# Reshaping a minibinder against a DUF4254 protein

The target is a DUF4254 domain-containing protein from Nocardia bovistercoris: MTTEYLGSRIGIGALPPCSALLRAFGESVDRPEHSILEVARELAECHERRYRAVLAARAPGASSGVIAAGARLLDDIDRRRGELVGRIDRWVAANIAHRAGASLHTETLGAVIDRLASKWIVAQRALGAKAMSERPPGLEGEAHLHWTRLAELADGYQDLITDVIEHRRRLPVW

The starting binder has 64 residues: DREVGRVILMMLTEEELEATMDFMEENRGDDDAIKAYLKRNFSFMNDPEADAFIEYYREYAARR

Predicted structure:
């Protein structure tokens, strides 16, 4: 009986595994096999640009013109984030079968991935700051806290996609 | 530190983890070689990530 084998091959790209998602945040993928991974990479890039813009806008001595330009940049980045989340959620609506008996998850997949991308950037930045020779008291604890929260969110994503694939949960599409 | 190593472990496929474990076993005691391997093979790893992963894996292997 080969029907499950063919279905397995056709369905291999239904939802990306956690490893692929986290890899998409941290490295360029030459030809992403999954559109969600492409969007996830763009979300991570948005969060990195956002992090830098916030730092620049809050630098000592920033002029009112620099602060205003920073605020406009943040608005543009956040608007693009909303568009990217929408692309993930439309993909889910188009490609993930609705299972009426499954429990409804409280967040859209786009929102889950956006939060995970944000935590990835913050965790990476905190680890980089800790590695520098000048470490203020508490910086080491902050890196640990951020990586703990990242790990928890990554675990949650893995559980979510497993439950969706096994028809125990369903994703909201709005 | 442990959470960094754990997240990095999550990021590796089974194939990548097996190859990495083989390399680390063949090069026990040579952290510079292991770190170079990690950074060469995994572009998401910079020095702090590689250091954390080596420490995490060493603790994991010691429990076996």
């Amino acid at each position: 009986m080969t029907t499950e084998y063919l279905g397995s091959r056709i369905g291999i790209g239904a939802l990306p595994p956690c490893s692929a998602l986290l890899r998409a945040f941290g490295e360029s993928v030459d030809r992403p096999e999954h559109s969600i991974l492409e969007v996830a990479r763009e979300l991570a890039e948005c969060h990195e640009r956002r992090y830098r813009a916030v730092l620049a806008a809050r630098a000592p001595g920033a002029s009112s013109g620099v602060i205003a330009a920073g605020a406009r940049l943040l608005d543009d980045i956040d608007r693009r984030r909303g568009e990217l989340v929408g692309r993930i959620d439309r993909w889910v609506a188009a490609n993930i079968a609705h299972r009426a008996g499954a429990s409804l998850h409280t967040e859209t997949l786009g929102a889950v991935i956006d939060r995970l991308a944000s935590k990835w950037i913050v965790a990476q930045r905190a680890l980089g700051a800790k590695a520098m020779s000048e470490r203020p008291p508490g910086l080491e604890g902050e890196a640990h806290l951020h990586w703990t929260r990242l790990a928890e969110l990554a675990d949650g994503y893995q559980d979510l996609i497993t439950d969706v694939i096994e028809h125990r949960r369903r994703l909201p599409v709005w | 530190d442990r959470e960094v190593g754990r997240v990095i472990l999550m990021m590796l496929t089974e194939e990548e983890l097996e190859a990495t474990m083989d390399f680390m076993e063949e090069n026990r005691g040579d952290d510079d070689a292991i770190k170079a391997y990690l950074k060469r093979n995994f572009s998401f790893m910079n020095d702090p990530e590689a250091d954390a992963f080596i420490e995490y894996y060493r603790e994991y292997a010691a429990r076996r």

The site is mostly helical. The binder's first helix lies against target Leu22, Trp120, Leu127, Trp147, Thr148 and Ala151. Binder Arg6 forms a salt bridge with target Asp155, and binder Glu16 forms one with target Arg23. All structures and binding outcomes here are computed, not measured. Each round mutates the current lead, meaning the best design so far.

## Round 1: Positions 8 and 48

The binder is changed by two mutations, isoleucine 8 to methionine and proline 48 to valine. Predicted binding improves.

In the first helix, Ile8 has no stable target contact, whereas the longer Met8 reaches target Trp147. In the fourth helix, Val48 keeps proline's contact with target Leu127 but loses Ala131. The added tryptophan packing may help, though neither mutation is tested alone. Both are carried forward.

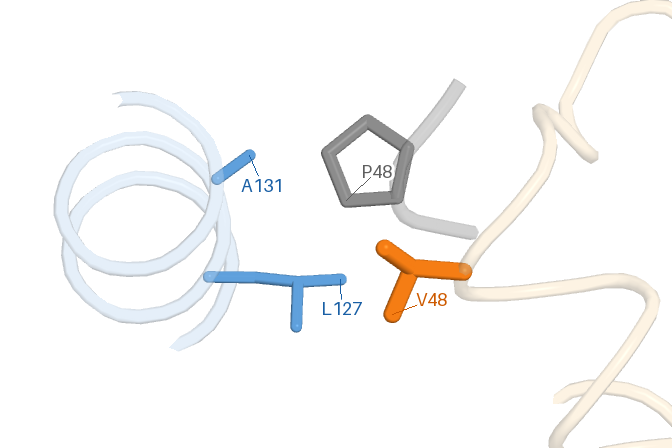
Proline 48 to valine near target Leu127 and Ala131, with the old side chain gray, the new one orange and target residues blue. Here and below, any dashes link polar atoms that lie close in one sampled model; some don't hold up in repeat predictions, and the text doesn't count them.

## Round 2: Positions 3 and 16

In silico, affinity declines sharply with glutamate 3 to glutamine and glutamate 16 to arginine.

Gln3 preserves the packing against target Trp147 and Thr148. In the second helix, Arg16 loses the salt bridge to target Arg23 and only grazes Glu27. That broken charge pair is the likelier cause, but this round cannot separate the mutations. Neither is kept.

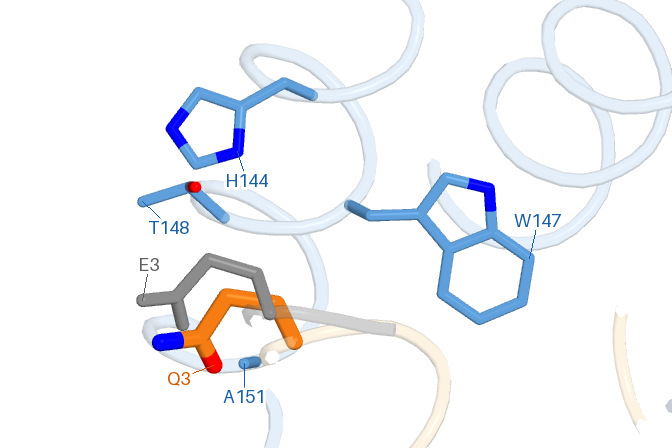
Glutamate 3 to glutamine, with target His144, Trp147, Thr148 and Ala151.

## Round 3: Position 3

In the model, glutamate 3 to proline makes the binder stickier toward the target.

Pro3 retains the contacts with target Trp147 and Thr148 and adds His144. Proline is often comfortable at the start of a helix, and its compact ring probably suits these aromatic neighbors. It joins Met8 and Val48 in the current lead.

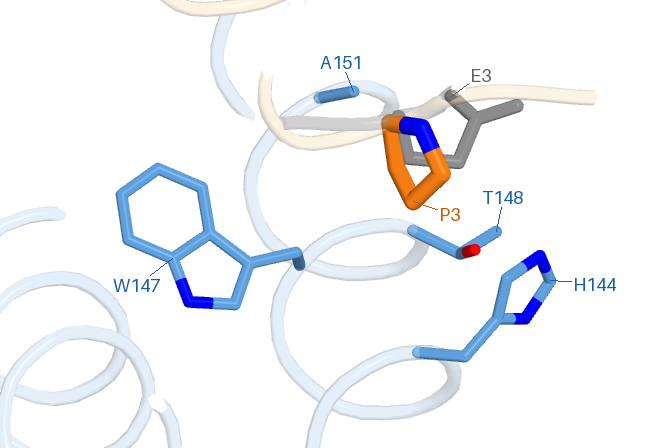
Glutamate 3 to proline, with target His144, Trp147, Thr148 and Ala151.

## Round 4: Positions 1 and 49

Aspartate 1 to serine with glutamate 49 to lysine leaves predicted binding about the same.

Ser1 gives up a marginal contact with target His144. In the fourth helix, Lys49 still rests on target Leu127 and adds a hydrogen bond to Gln124. Both glutamate and lysine offer carbon stems for packing, which may explain the tolerance. The current lead stands.

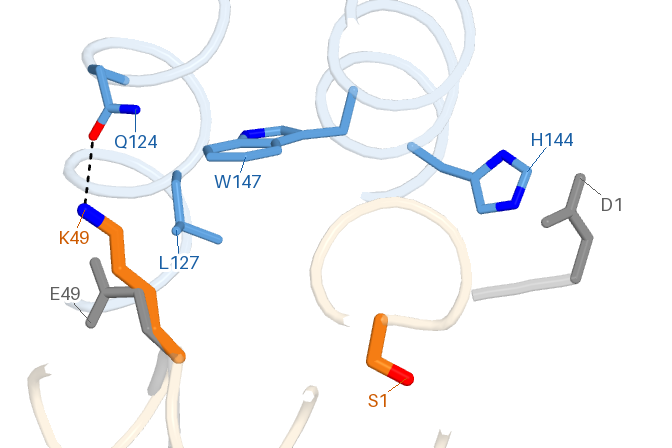
Glutamate 49 to lysine and aspartate 1 to serine, with target Gln124, Leu127, His144 and Trp147.

## Round 5: Positions 1 and 44

A variant combining aspartate 1 to glutamate and phenylalanine 44 to leucine is compared with the current lead. Its predicted binding is worse.

Glu1, like aspartate, only brushes target His144. In a binder loop, Leu44 keeps phenylalanine's contact with target Arg23 and adds Gly26 and Glu27. These contacts do not explain the decline. Both mutations are dropped.

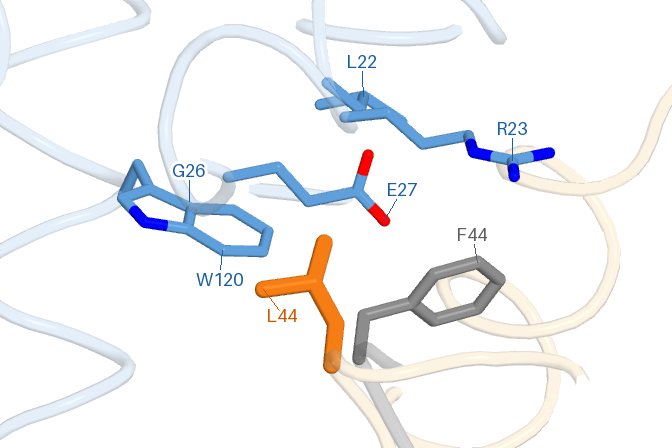
Phenylalanine 44 to leucine, with target Leu22, Arg23, Gly26, Glu27 and Trp120.

## Round 6: Position 16

The binder now receives glutamate 16 to arginine alone. What follows is a large loss of predicted binding.

The salt bridge to target Arg23 disappears, and Arg16 finds no lasting partner. A positive charge apparently suits this spot poorly, and the mutation could account for round 2 by itself. Glu16 stays.

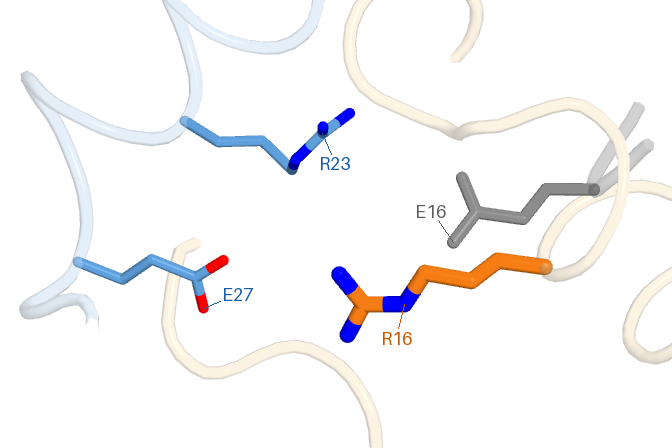
Glutamate 16 to arginine, with target Arg23 and Glu27.

## Round 7: Position 8

With methionine 8 to glutamate, computed affinity falls far below that of the current lead.

Met8 packs against target Trp147, while Glu8 hardly reaches it. A carboxylate prefers water and is probably a poor substitute for methionine beside this broad aromatic surface. Met8 is retained.

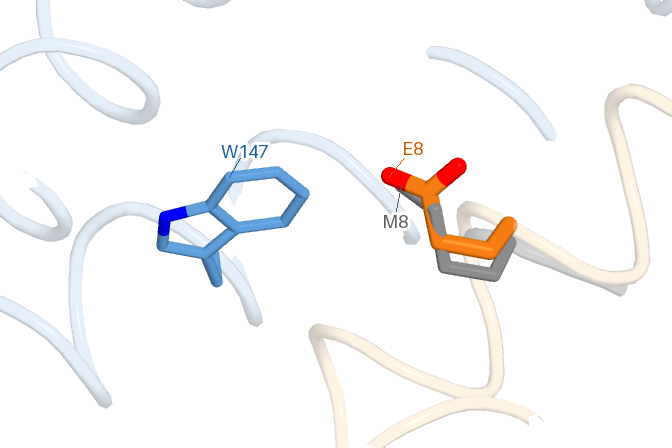
Methionine 8 to glutamate, with target Trp147.

## Round 8: Position 44

On its own, phenylalanine 44 to leucine makes the modelled binder less sticky.

Leu44 again touches target Arg23, Gly26 and Glu27, while neighboring binder Ser43 loses its hydrogen bond to Glu27. Phenylalanine may hold the loop in a better shape, or offer target Arg23 a better surface. Touching more residues does not ensure a better fit, and Phe44 stays.

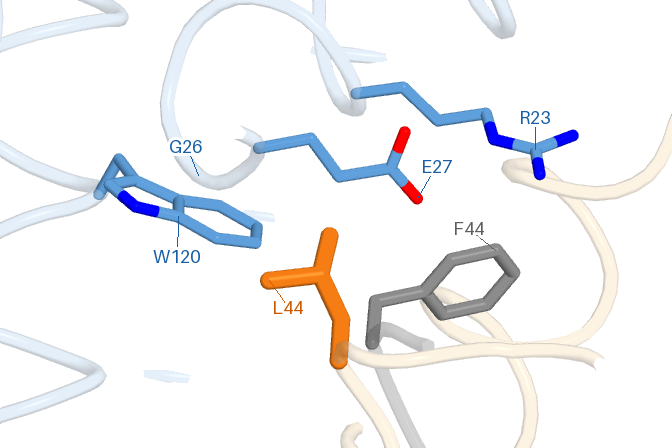
Phenylalanine 44 to leucine, with target Arg23, Gly26, Glu27 and Trp120.

## Round 9: Positions 11 and 43

Methionine 11 to tyrosine with serine 43 to aspartate renders the binder much less potent in predicted binding.

In the first helix, Tyr11 preserves methionine's packing on target Leu22, Arg23 and Trp120 and its backbone hydrogen bond to Arg23. It also hydrogen-bonds to target Glu27, a bond that position 43 loses. Aspartate may repel Glu27, or tyrosine may be too bulky, and the pair cannot be untangled. Neither is kept.

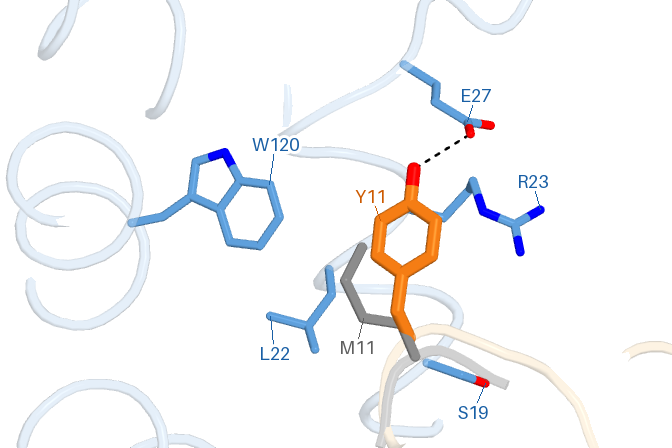
Methionine 11 to tyrosine, with target Ser19, Leu22, Arg23, Glu27 and Trp120.

## Round 10: Position 43

The serine 43 to phenylalanine variant is assessed next. Its predicted binding is weaker.

Phe43 lies against target Arg23, Gly26 and Glu27 but cannot supply serine's side-chain hydrogen bond to Glu27. This polar patch seems to prefer a small hydroxyl group to a large ring. Ser43 remains.

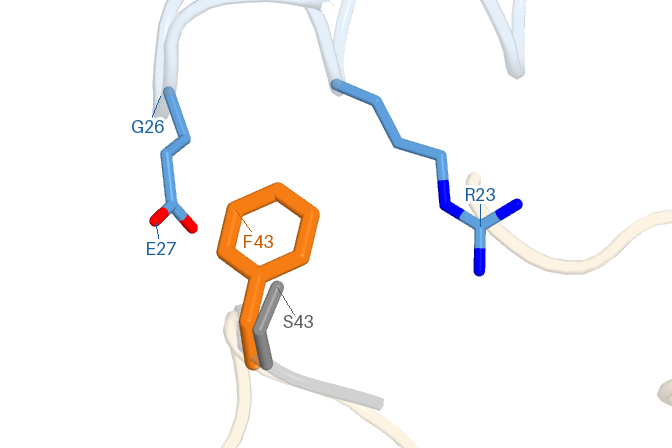
Serine 43 to phenylalanine, with target Arg23, Gly26 and Glu27.

## Round 11: Positions 12 and 44

The binder takes leucine 12 to arginine and phenylalanine 44 to tryptophan. Predicted binding is severely impaired.

In the current lead, loop residue Leu12 skims target Ser19, and Phe44 rests on Arg23. The variant cannot be placed reliably, so its contacts are unknown. Added charge near target Arg23 or excess bulk could be responsible. Both mutations are discarded.

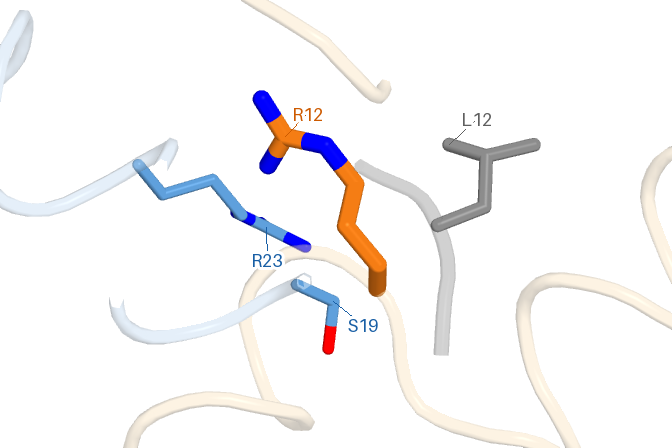
Leucine 12 to arginine, overlaid on the earlier design's pose, with target Ser19 and Arg23.

## Round 12: Positions 1 and 3

In silico, aspartate 1 to glutamate with proline 3 to glutamate lowers affinity steeply.

Glu1 now packs against target His144, but Glu3 loses that contact, keeping only Trp147 and Thr148. Undoing round 3 probably contributes, although Glu1 may share the responsibility. The current lead is unchanged.

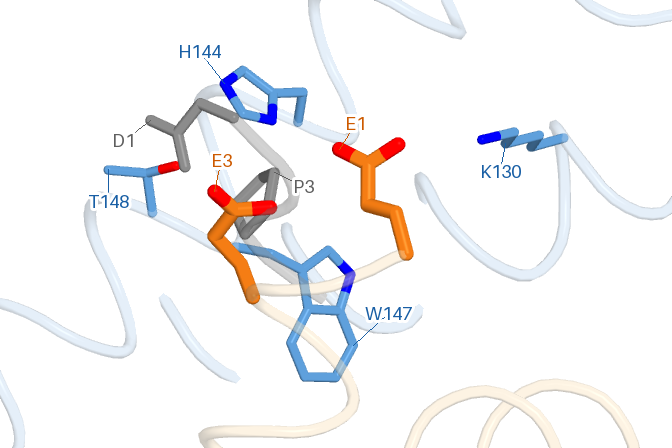
Proline 3 to glutamate and aspartate 1 to glutamate, with target Lys130, His144, Trp147 and Thr148.

## Round 13: Position 3

Proline 3 to aspartate makes the binder less sticky in the model.

Asp3 keeps the packing on target Trp147 and Thr148 and gains a hydrogen bond to Thr148, but loses His144. As with glutamate, an acidic side chain seems to fit less well than proline's ring. Pro3 stays.

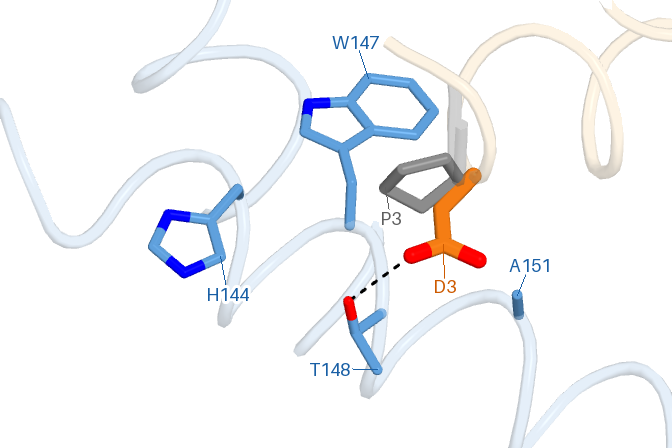
Proline 3 to aspartate, with target His144, Trp147, Thr148 and Ala151.

## Round 14: Position 10

Methionine 10 to phenylalanine is predicted to make binding far weaker.

From the first helix, Met10 lies across target Ala151, Ala154 and Asp155. Phe10 loses Ala151, suggesting that a rigid ring cannot follow this surface as a flexible chain does. Met10 is retained.

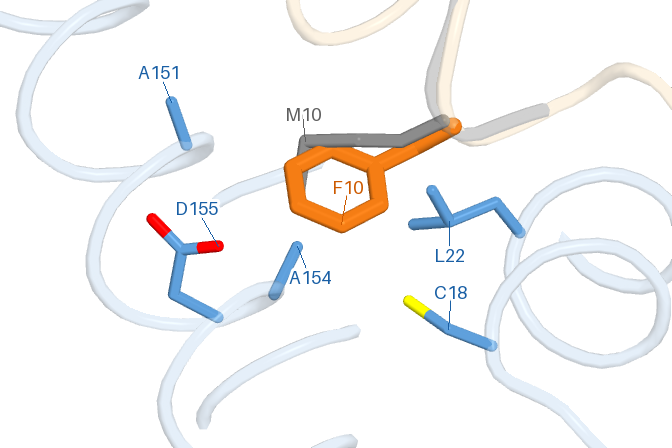
Methionine 10 to phenylalanine, with target Cys18, Leu22, Ala151, Ala154 and Asp155.

## Round 15: Positions 12 and 16

A variant with leucine 12 to asparagine and glutamate 16 to leucine is compared with the current lead. Its computed binding is much worse.

No dependable binding pose emerges. Leucine cannot replace Glu16's salt bridge to target Arg23, a loss consistent with round 6. Leu12, despite only skimming target Ser19, might also support the binder's fold. Neither mutation is kept.

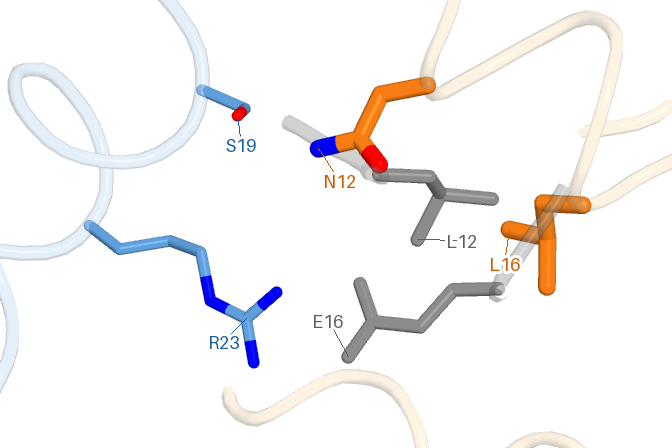
Glutamate 16 to leucine and leucine 12 to asparagine, overlaid on the earlier design's pose, with target Ser19 and Arg23.

## Round 16: Positions 7 and 43

The binder is changed by valine 7 to glutamate and serine 43 to lysine. Predicted binding suffers greatly.

Val7 normally nestles against target Trp147, Leu150 and Ala151, while Ser43 hydrogen-bonds to Glu27. The variant's placement is too uncertain to interpret. Putting a charge in valine's nonpolar niche is a plausible cause, though lysine may contribute. Both are dropped.

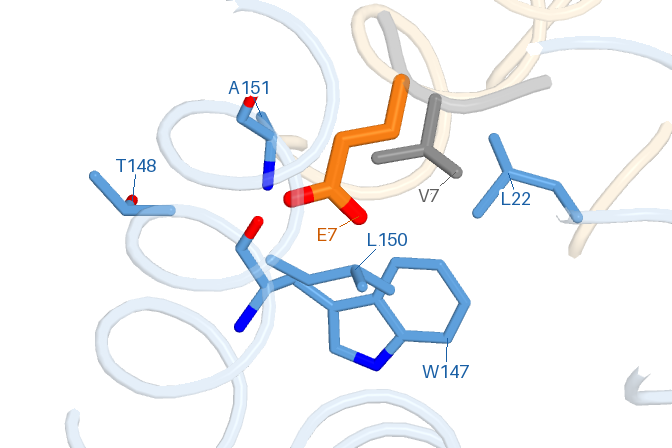
Valine 7 to glutamate, overlaid on the earlier design's pose, with target Leu22, Trp147, Thr148, Leu150 and Ala151.

## The resulting design

The best design comes from round 3 and carries glutamate 3 to proline, isoleucine 8 to methionine and proline 48 to valine. Its interface is modelled with confidence, and its predicted binding is far better than the starting binder's.

Its sequence is: DRPVGRVMLMMLTEEELEATMDFMEENRGDDDAIKAYLKRNFSFMNDVEADAFIEYYREYAARR

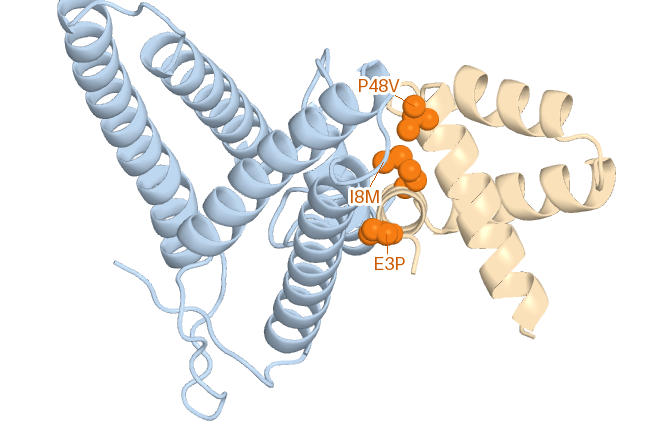
The final complex, with the target pale blue, the binder pale orange and side chains that differ from the start as orange spheres.

## What this target wants

The predictions favor a largely nonpolar face on the binder's first helix. Pro3, Val4, Val7 and Met8 gather around target Trp147, with proline also reaching His144. Flexible Met10 covers target Ala151 and Ala154, while Met11 meets Leu22, Arg23 and Trp120. Binder Val48 adds packing on target Leu127.

Polar partners complete the interface. The predictions favor acidic Glu16 and aromatic Phe44 beside target Arg23, and small, hydrogen-bonding Ser43 beside target Glu27. Binder Arg6 pairs with target Asp155, though it is never varied.

On the binder, they argue against acidic residues at 3 or 8, arginine at 16, phenylalanine at 10 or 43, and leucine at 44. Changes at 7, 11 and 12 fare badly only in pairs, so those warnings are less certain. Throughout, an extra contact or hydrogen bond is no guarantee of better predicted binding.